Interviewer: What chemical problem does this site pose for a binder?

Designer: The target, a DUF4878 domain-containing protein from an unclassified Prevotella, presents a helical surface where greasy side chains lie among charged and polar ones. A binder has to cover the former while leaving the latter a partner or access to water. All structures and outcomes here are model-based predictions, untested by experiment.

Interviewer: The target sequence is: MRNILFCAAFGLLAMGCSDKDPRDMAAEAAKAYYDSLMAGGYGFFVDGVYRSDSIPSSYRDQLVVNAKMYVYELKEEHNGVNDIRIVRSSADSVSKVTNVFLMLCFGDSVNEEIVVPMVEKDGKWLMK

The starting design, a 64-residue minibinder, is: SKLRKFFKRFRAQFAELAEKAKSPEEAERIRKTATETMSKLLDSGASFSEFQKALEDALKKFQQ

Computed backbone of the complex, before any changes:
Amino acid sequence: MRNILFCAAFGLLAMGCSDKDPRDMAAEAAKAYYDSLMAGGYGFFVDGVYRSDSIPSSYRDQLVVNAKMYVYELKEEHNGVNDIRIVRSSADSVSKVTNVFLMLCFGDSVNEEIVVPMVEKDGKWLMK
Amino acid sequence: SKLRKFFKRFRAQFAELAEKAKSPEEAERIRKTATETMSKLLDSGASFSEFQKALEDALKKFQQ
């Protein structure tokens, strides 16, 4: 009796949580990619870009260098990134792209808004 | 930025060395060395001047 009641209660809560807005999922993924980038997760960031075909490892290594260079420049020019905030997201039903607007909050108190176009492929949100 | 312009010139010089390489294996080693050198320097947090010196030294090893 007791175990059946607990399962039902958890089941109802889980069902409600599974209906998350795709725009919110895209925004959370975009923020996660950029949070990881600023924390030194360059490979995770580079692998988060949608590609129709696999790329050679030597090309991927160059993309990782480009990501490192971007972070290095933010450290040198703005004293790094203190916070990344989701501003908004906007889905385009024709292109199937969700544009996520992130605010990069720099260590020198300057802020920069960037636009991260996102697509969903096989249940994953990827940067386009 | 100064770093992007410097790396663009550096990559171009290494690409030229790779085109003049005696074998495909040598060319790939040259390209890999360029990428690994840039990556290690970015990881180290070196100053821009230390950065420039280390990249120039790496290039000189292949021009001899």

How do they meet?

Designer: The binder's first two helices lie across the target's V65, M69 and Y72, and its third reaches Y72 through F51. Around these, the binder's R4 forms a salt bridge with the target's E73, and its D43 another with K68. Every change is in the binder, and the partners it touches are the target's.

Interviewer: R11, in helix 1, hydrogen-bonds to the target's N66. How is predicted binding affected by R11K?

Designer: It isn't, really. Lysine keeps that bond and leans on M69, while the binder's R4 leaves M69 and F7 leaves V65. Either long, positive donor seems to serve. We keep the starting design.

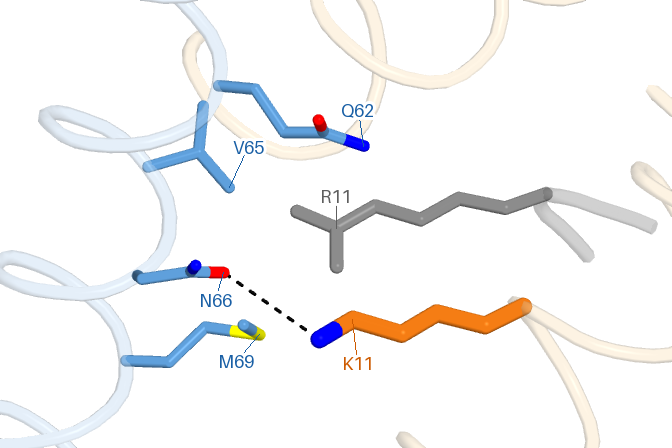
R11K beside the target's Q62, V65, N66 and M69, with the old side chain gray, the new one orange and target residues blue. Only one of the repeated predictions is pictured each time, with dashes for its possible hydrogen bonds; some don't hold up in repeat predictions, and the text doesn't count them.

Interviewer: Predict the outcome of S1N/L3K/R4Y/T35Q on complex formation. S1 hydrogen-bonds to E73, L3 rests on M69 and Y72, R4 touches M69 and pairs with E73, and T35 in helix 2 meets D61.

Designer: Complex formation is predicted to be strongly disfavoured, and no reliable arrangement emerges. Putting a charge against a greasy patch and removing a salt bridge are plausible costs, but the changes can't be separated.

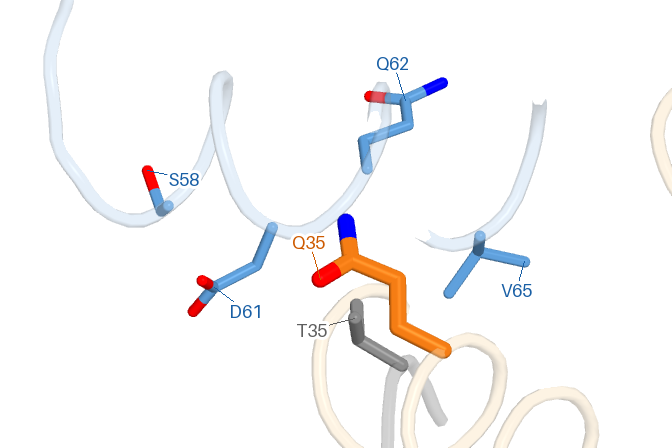
T35Q with the target's S58, D61, Q62 and V65.

Interviewer: Is L3V alone, shortening that helix 1 leucine on M69 and Y72, tolerated without loss of predicted affinity?

Designer: Yes, and predicted affinity even improves. Valine sits against Y72, E73 and E76, while the binder's F7 and the backbone of its F48 now reach Y72. A smaller hydrophobic group probably lets the binder settle around that ring. This becomes the best design so far.

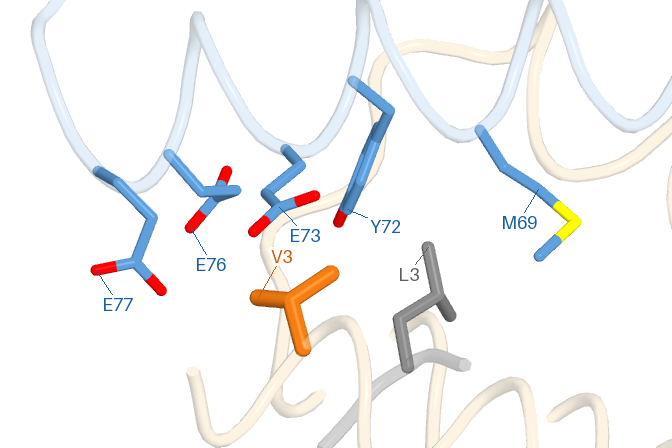
L3V among the target's M69, Y72, E73, E76 and E77.

Interviewer: K2 grazes E77, and S39 in helix 2 hydrogen-bonds to K68. Could K2N/S39L give a tighter hold?

Designer: No, a looser hold is predicted. Asparagine still only brushes E77, and leucine lies against V65 and K68 without the hydrogen bond. Bulk at 39 may be unwelcome, though K2N also removes a positive charge near a glutamate.

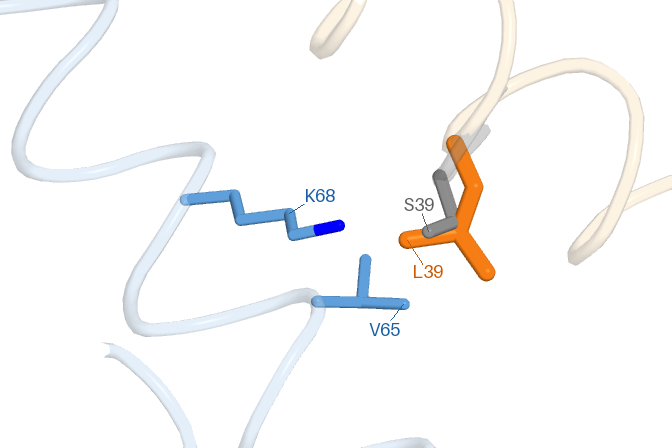
S39L beside the target's V65 and K68.

Interviewer: How is predicted binding affected by K2R/F7M/D43L? K2 skims E77, F7 in helix 1 covers M69 and Y72, and D43 pairs with K68.

Designer: Very negatively, with no dependable placement on the target. Leucine cannot form the salt bridge, and methionine replaces a rigid ring with a flexible chain. Either could contribute.

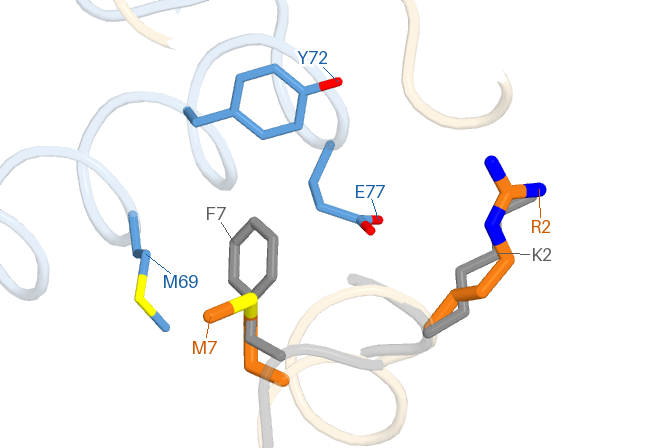
F7M and K2R, laid onto the earlier design's pose, with the target's M69, Y72 and E77.

Interviewer: What about complex formation with S1N/F7M/S39W? S1 bonds to E73 and touches E77, F7 lies on M69 and Y72, and S39 bonds to K68.

Designer: It is predicted to be strongly disfavoured, again without a trustworthy pose. Tryptophan may be too large for the serine's space, but S1N and F7M each appeared in another much poorer design, so the cause stays open.

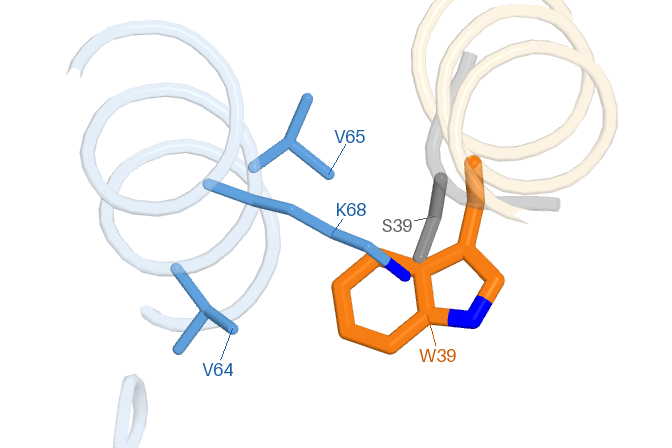
S39W near the target's V64, V65 and K68.

Interviewer: Is F7L tolerated by itself, replacing the ring on M69 and Y72?

Designer: No, predicted affinity is lost. Leucine keeps M69 but no longer reaches Y72, which probably costs packing that nothing else in this design replaces.

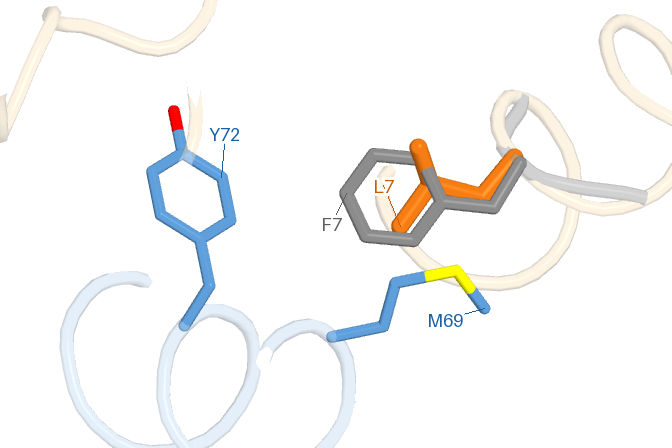
F7L with the target's M69 and Y72.

Interviewer: Could F7V/S39G/L42F tighten the hold? F7 touches M69 and Y72, S39 bonds to K68, and L42 in helix 2 sits on K68, M69 and Y72.

Designer: Yes, a tighter hold is predicted. F42 spans V65, K68, M69 and Y72. Valine keeps only M69, and glycine gives up the hydrogen bond, just skimming V65 and K68. The larger ring may use room freed by its shrinking neighbours, though no one change can take the credit yet. All three carry forward.

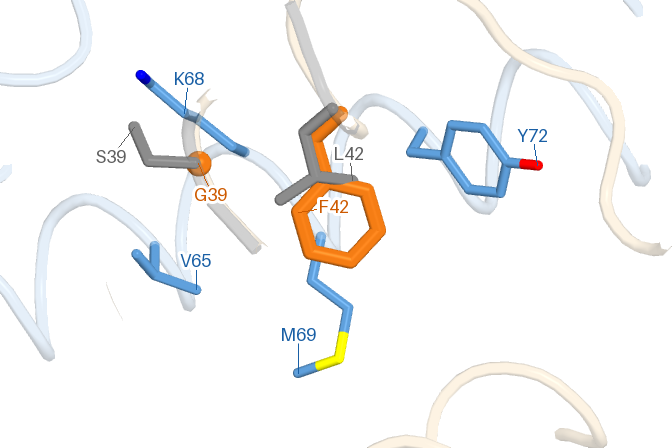
L42F and S39G against the target's V65, K68, M69 and Y72.

Interviewer: How does T35N/G39S/F42L/S49E affect predicted binding? T35 touches D61 and Q62, G39 grazes V65 and K68, F42 covers the greasy patch, and S49 in helix 3 has no lasting partner.

Designer: Negatively. Serine regains its bond to K68, but leucine misses V65, asparagine touches only Q62, and glutamate finds nothing. The restored bond apparently doesn't offset the other changes.

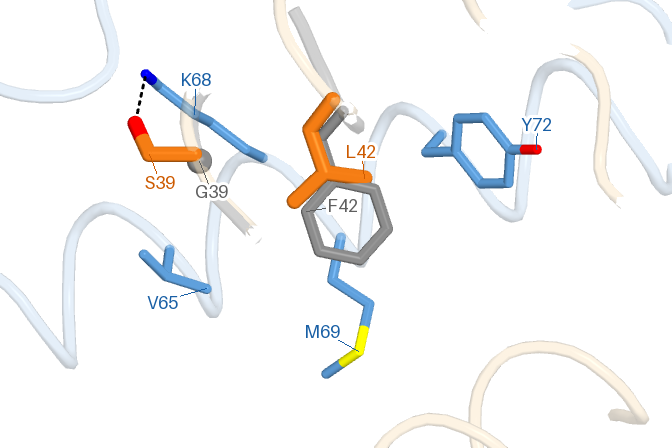
F42L and G39S with the target's V65, K68, M69 and Y72.

Interviewer: V3 now nestles against M69, Y72 and E73. What do you predict for complex formation with V3F?

Designer: It is predicted to be strongly disfavoured. Phenylalanine keeps Y72 and E73 but loses M69. Since valine also outdid leucine, this spot probably has room only for a compact side chain.

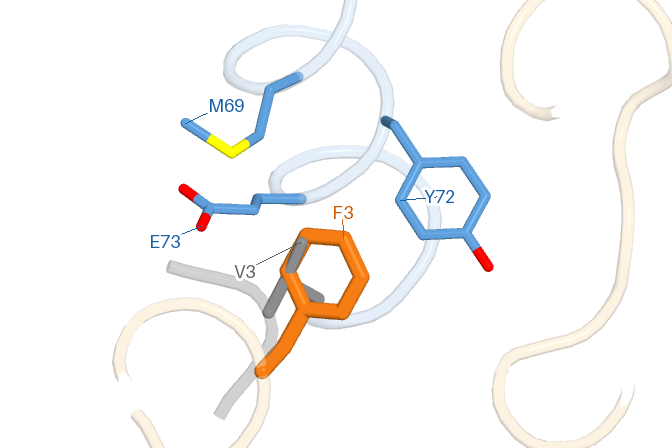
V3F beside the target's M69, Y72 and E73.

Interviewer: Is F42Y tolerated, adding a hydroxyl to the ring on V65, K68, M69 and Y72?

Designer: No, predicted affinity falls. The binder's new tyrosine hydrogen-bonds to the target's own Y42 and keeps K68, M69 and Y72, but leaves V65. Accommodating the hydroxyl may draw the ring off its hydrophobic seat.

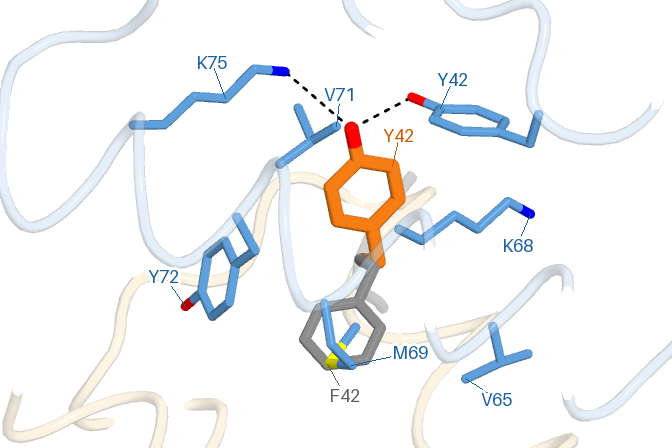
The binder's F42Y with the target's Y42, V65, K68, M69 and Y72.

Interviewer: F10 in helix 1 has no steady partner, and T35 rests on D61 and Q62. Could F10Y/T35N strengthen the hold?

Designer: Yes, the modelled hold is tighter, and both changes stay. Y10 remains off the target, while N35 hydrogen-bonds to the backbone of S58 and touches D61, Q62 and V65. The binder's R11 gains a bond to Q62's backbone, and its R31 meets S58. The amide seems suited to this polar end, but T35N was also in a poorer design, and F10Y may help indirectly.

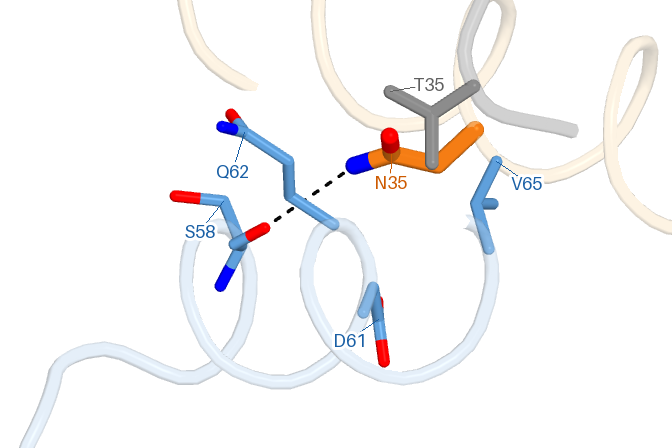
T35N among the target's S58, D61, Q62 and V65.

Interviewer: How is predicted binding affected by F42L alone, removing the ring from V65, K68, M69 and Y72?

Designer: Very negatively. Leucine again misses V65, and the binder's R11 loses its bond to Q62's backbone while R31 leaves S58. This isolates position 42: the ring probably fills the centre in a way that also steadies distant contacts.

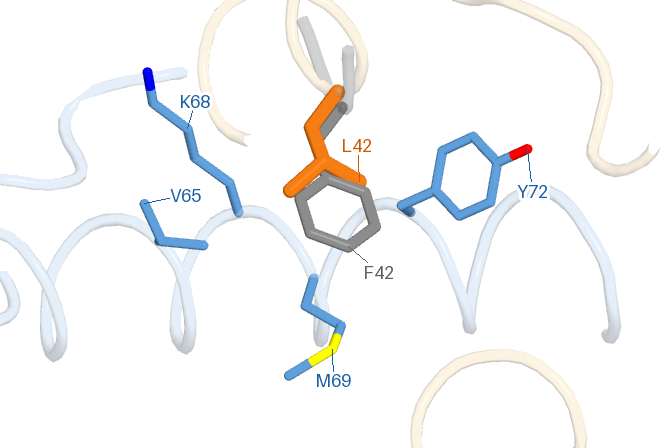
F42L against the target's V65, K68, M69 and Y72.

Interviewer: M38 in helix 2 rests on V65. Predict the effect of M38A on complex formation.

Designer: It is predicted to be strongly disfavoured. Alanine hardly reaches V65, and the binder's R31 and N35 both let go of S58. Methionine's long nonpolar chain probably fills a gap and supports this stretch of helix.

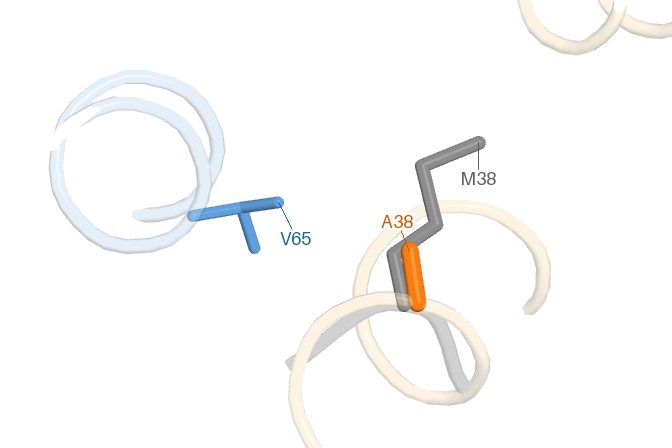
M38A beside the target's V65.

Interviewer: Is A34F/E36A/S44Q/F62V tolerated? The first three lie in helix 2, F62 is in helix 3, and none steadily touches the target.

Designer: No, predicted affinity drops. The replacements stay off the target too, yet V3 loses E73, R11 its bond to Q62's backbone, and R31 its touch on S58. Altered packing within the binder is possible, but the contacts don't reveal the cause.

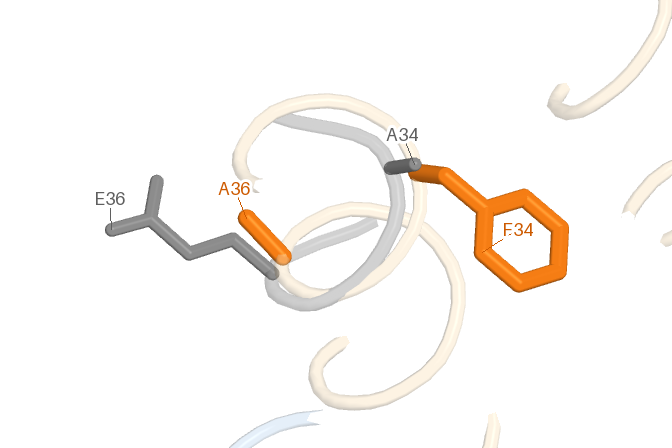
A34F and E36A, with no target residue close enough to draw.

Interviewer: Could R31Y/M38A give a tighter hold, with R31 in helix 2 currently on S58 and M38 on V65?

Designer: No, a much looser hold is predicted. Tyrosine only grazes S58, and alanine scarcely meets V65. M38A alone was already very costly, so this says little about R31Y except that it brings no rescue.

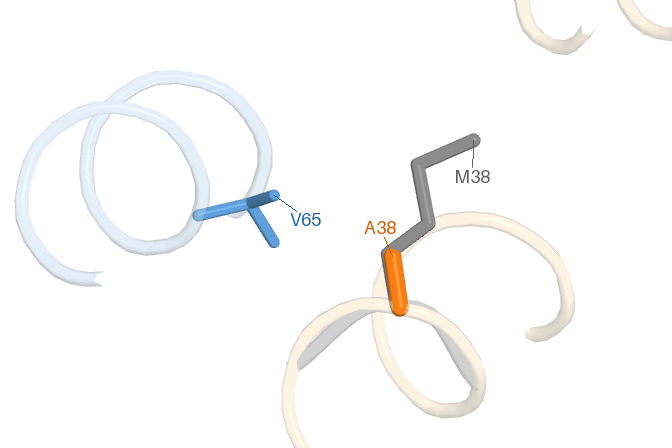
M38A with the target's V65.

Interviewer: How is predicted binding affected by F6L/K8E/Q13K/S49A? These sit in helix 1, apart from S49 in helix 3, and none has a regular target partner.

Designer: Positively, making this the best design so far. The new residues don't engage the target either, and the small shifts elsewhere don't explain the gain. Alanine's helix preference or a new charge pattern might steady the binder, but that is conjecture.

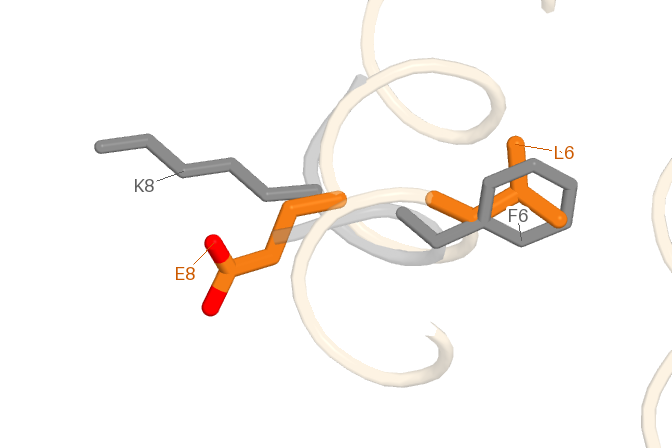
F6L and K8E, with no target residue near enough to show.

Interviewer: R11 hydrogen-bonds to N66 and Q62's backbone, and D43 pairs with K68. Predict the outcome of R11M/D43E on complex formation.

Designer: It is predicted to be disfavoured. Glutamate preserves the salt bridge, whereas methionine touches Q62 but makes neither hydrogen bond. Losing the donor is the likelier cause, especially as lysine served earlier, though D43E isn't tested alone.

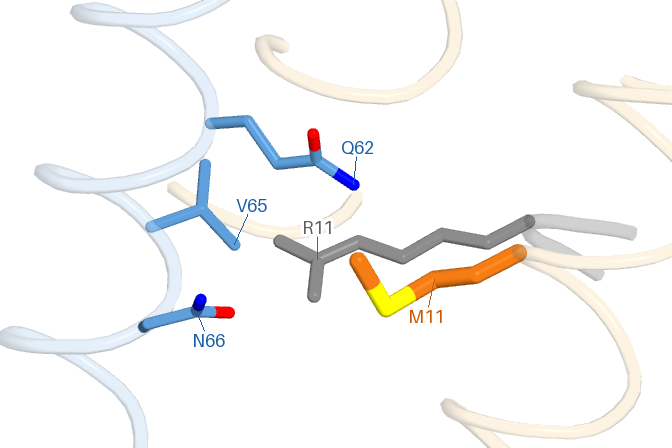
R11M beside the target's Q62, V65 and N66.

Interviewer: Which design is best overall?

Designer: The one carrying V3, V7, G39, F42, Y10 and N35, plus F6L/K8E/Q13K/S49A. It is predicted to bind far better than the start, with a confidently modelled interface. Its sequence is: SKVRKLVERYRAKFAELAEKAKSPEEAERIRKTANETMGKLFDSGASFAEFQKALEDALKKFQQ

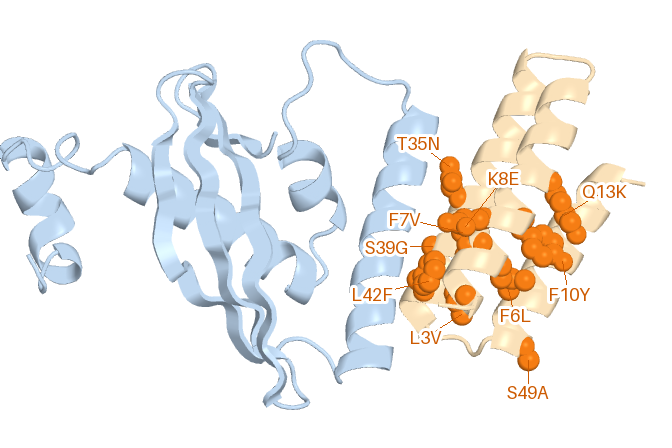
The whole final complex, target pale blue and binder pale orange, with side chains that differ from the start as orange spheres.

Interviewer: So what does this target want from a binder?

Designer: The predictions favor a fitted hydrophobic centre over the target's V65, M69 and Y72: phenylalanine at binder position 42, methionine at 38 and compact valine at 3. Small residues at 7 and 39 suit that arrangement, though they are supported only together with F42.

Around the centre, they favor polar partners: a donor such as arginine at 11 for the target's N66 and Q62, and probably asparagine at 35 for the S58 backbone. Arginine at 4 and an acid at 43 keep salt bridges to E73 and K68, though neither was varied alone.

They argue against a ring at 3, leucine or tyrosine at 42, alanine at 38 and, less certainly, bulk at 39 or a nonpolar residue at 11. Positions away from the interface also need care, since changes there move predicted binding in both directions.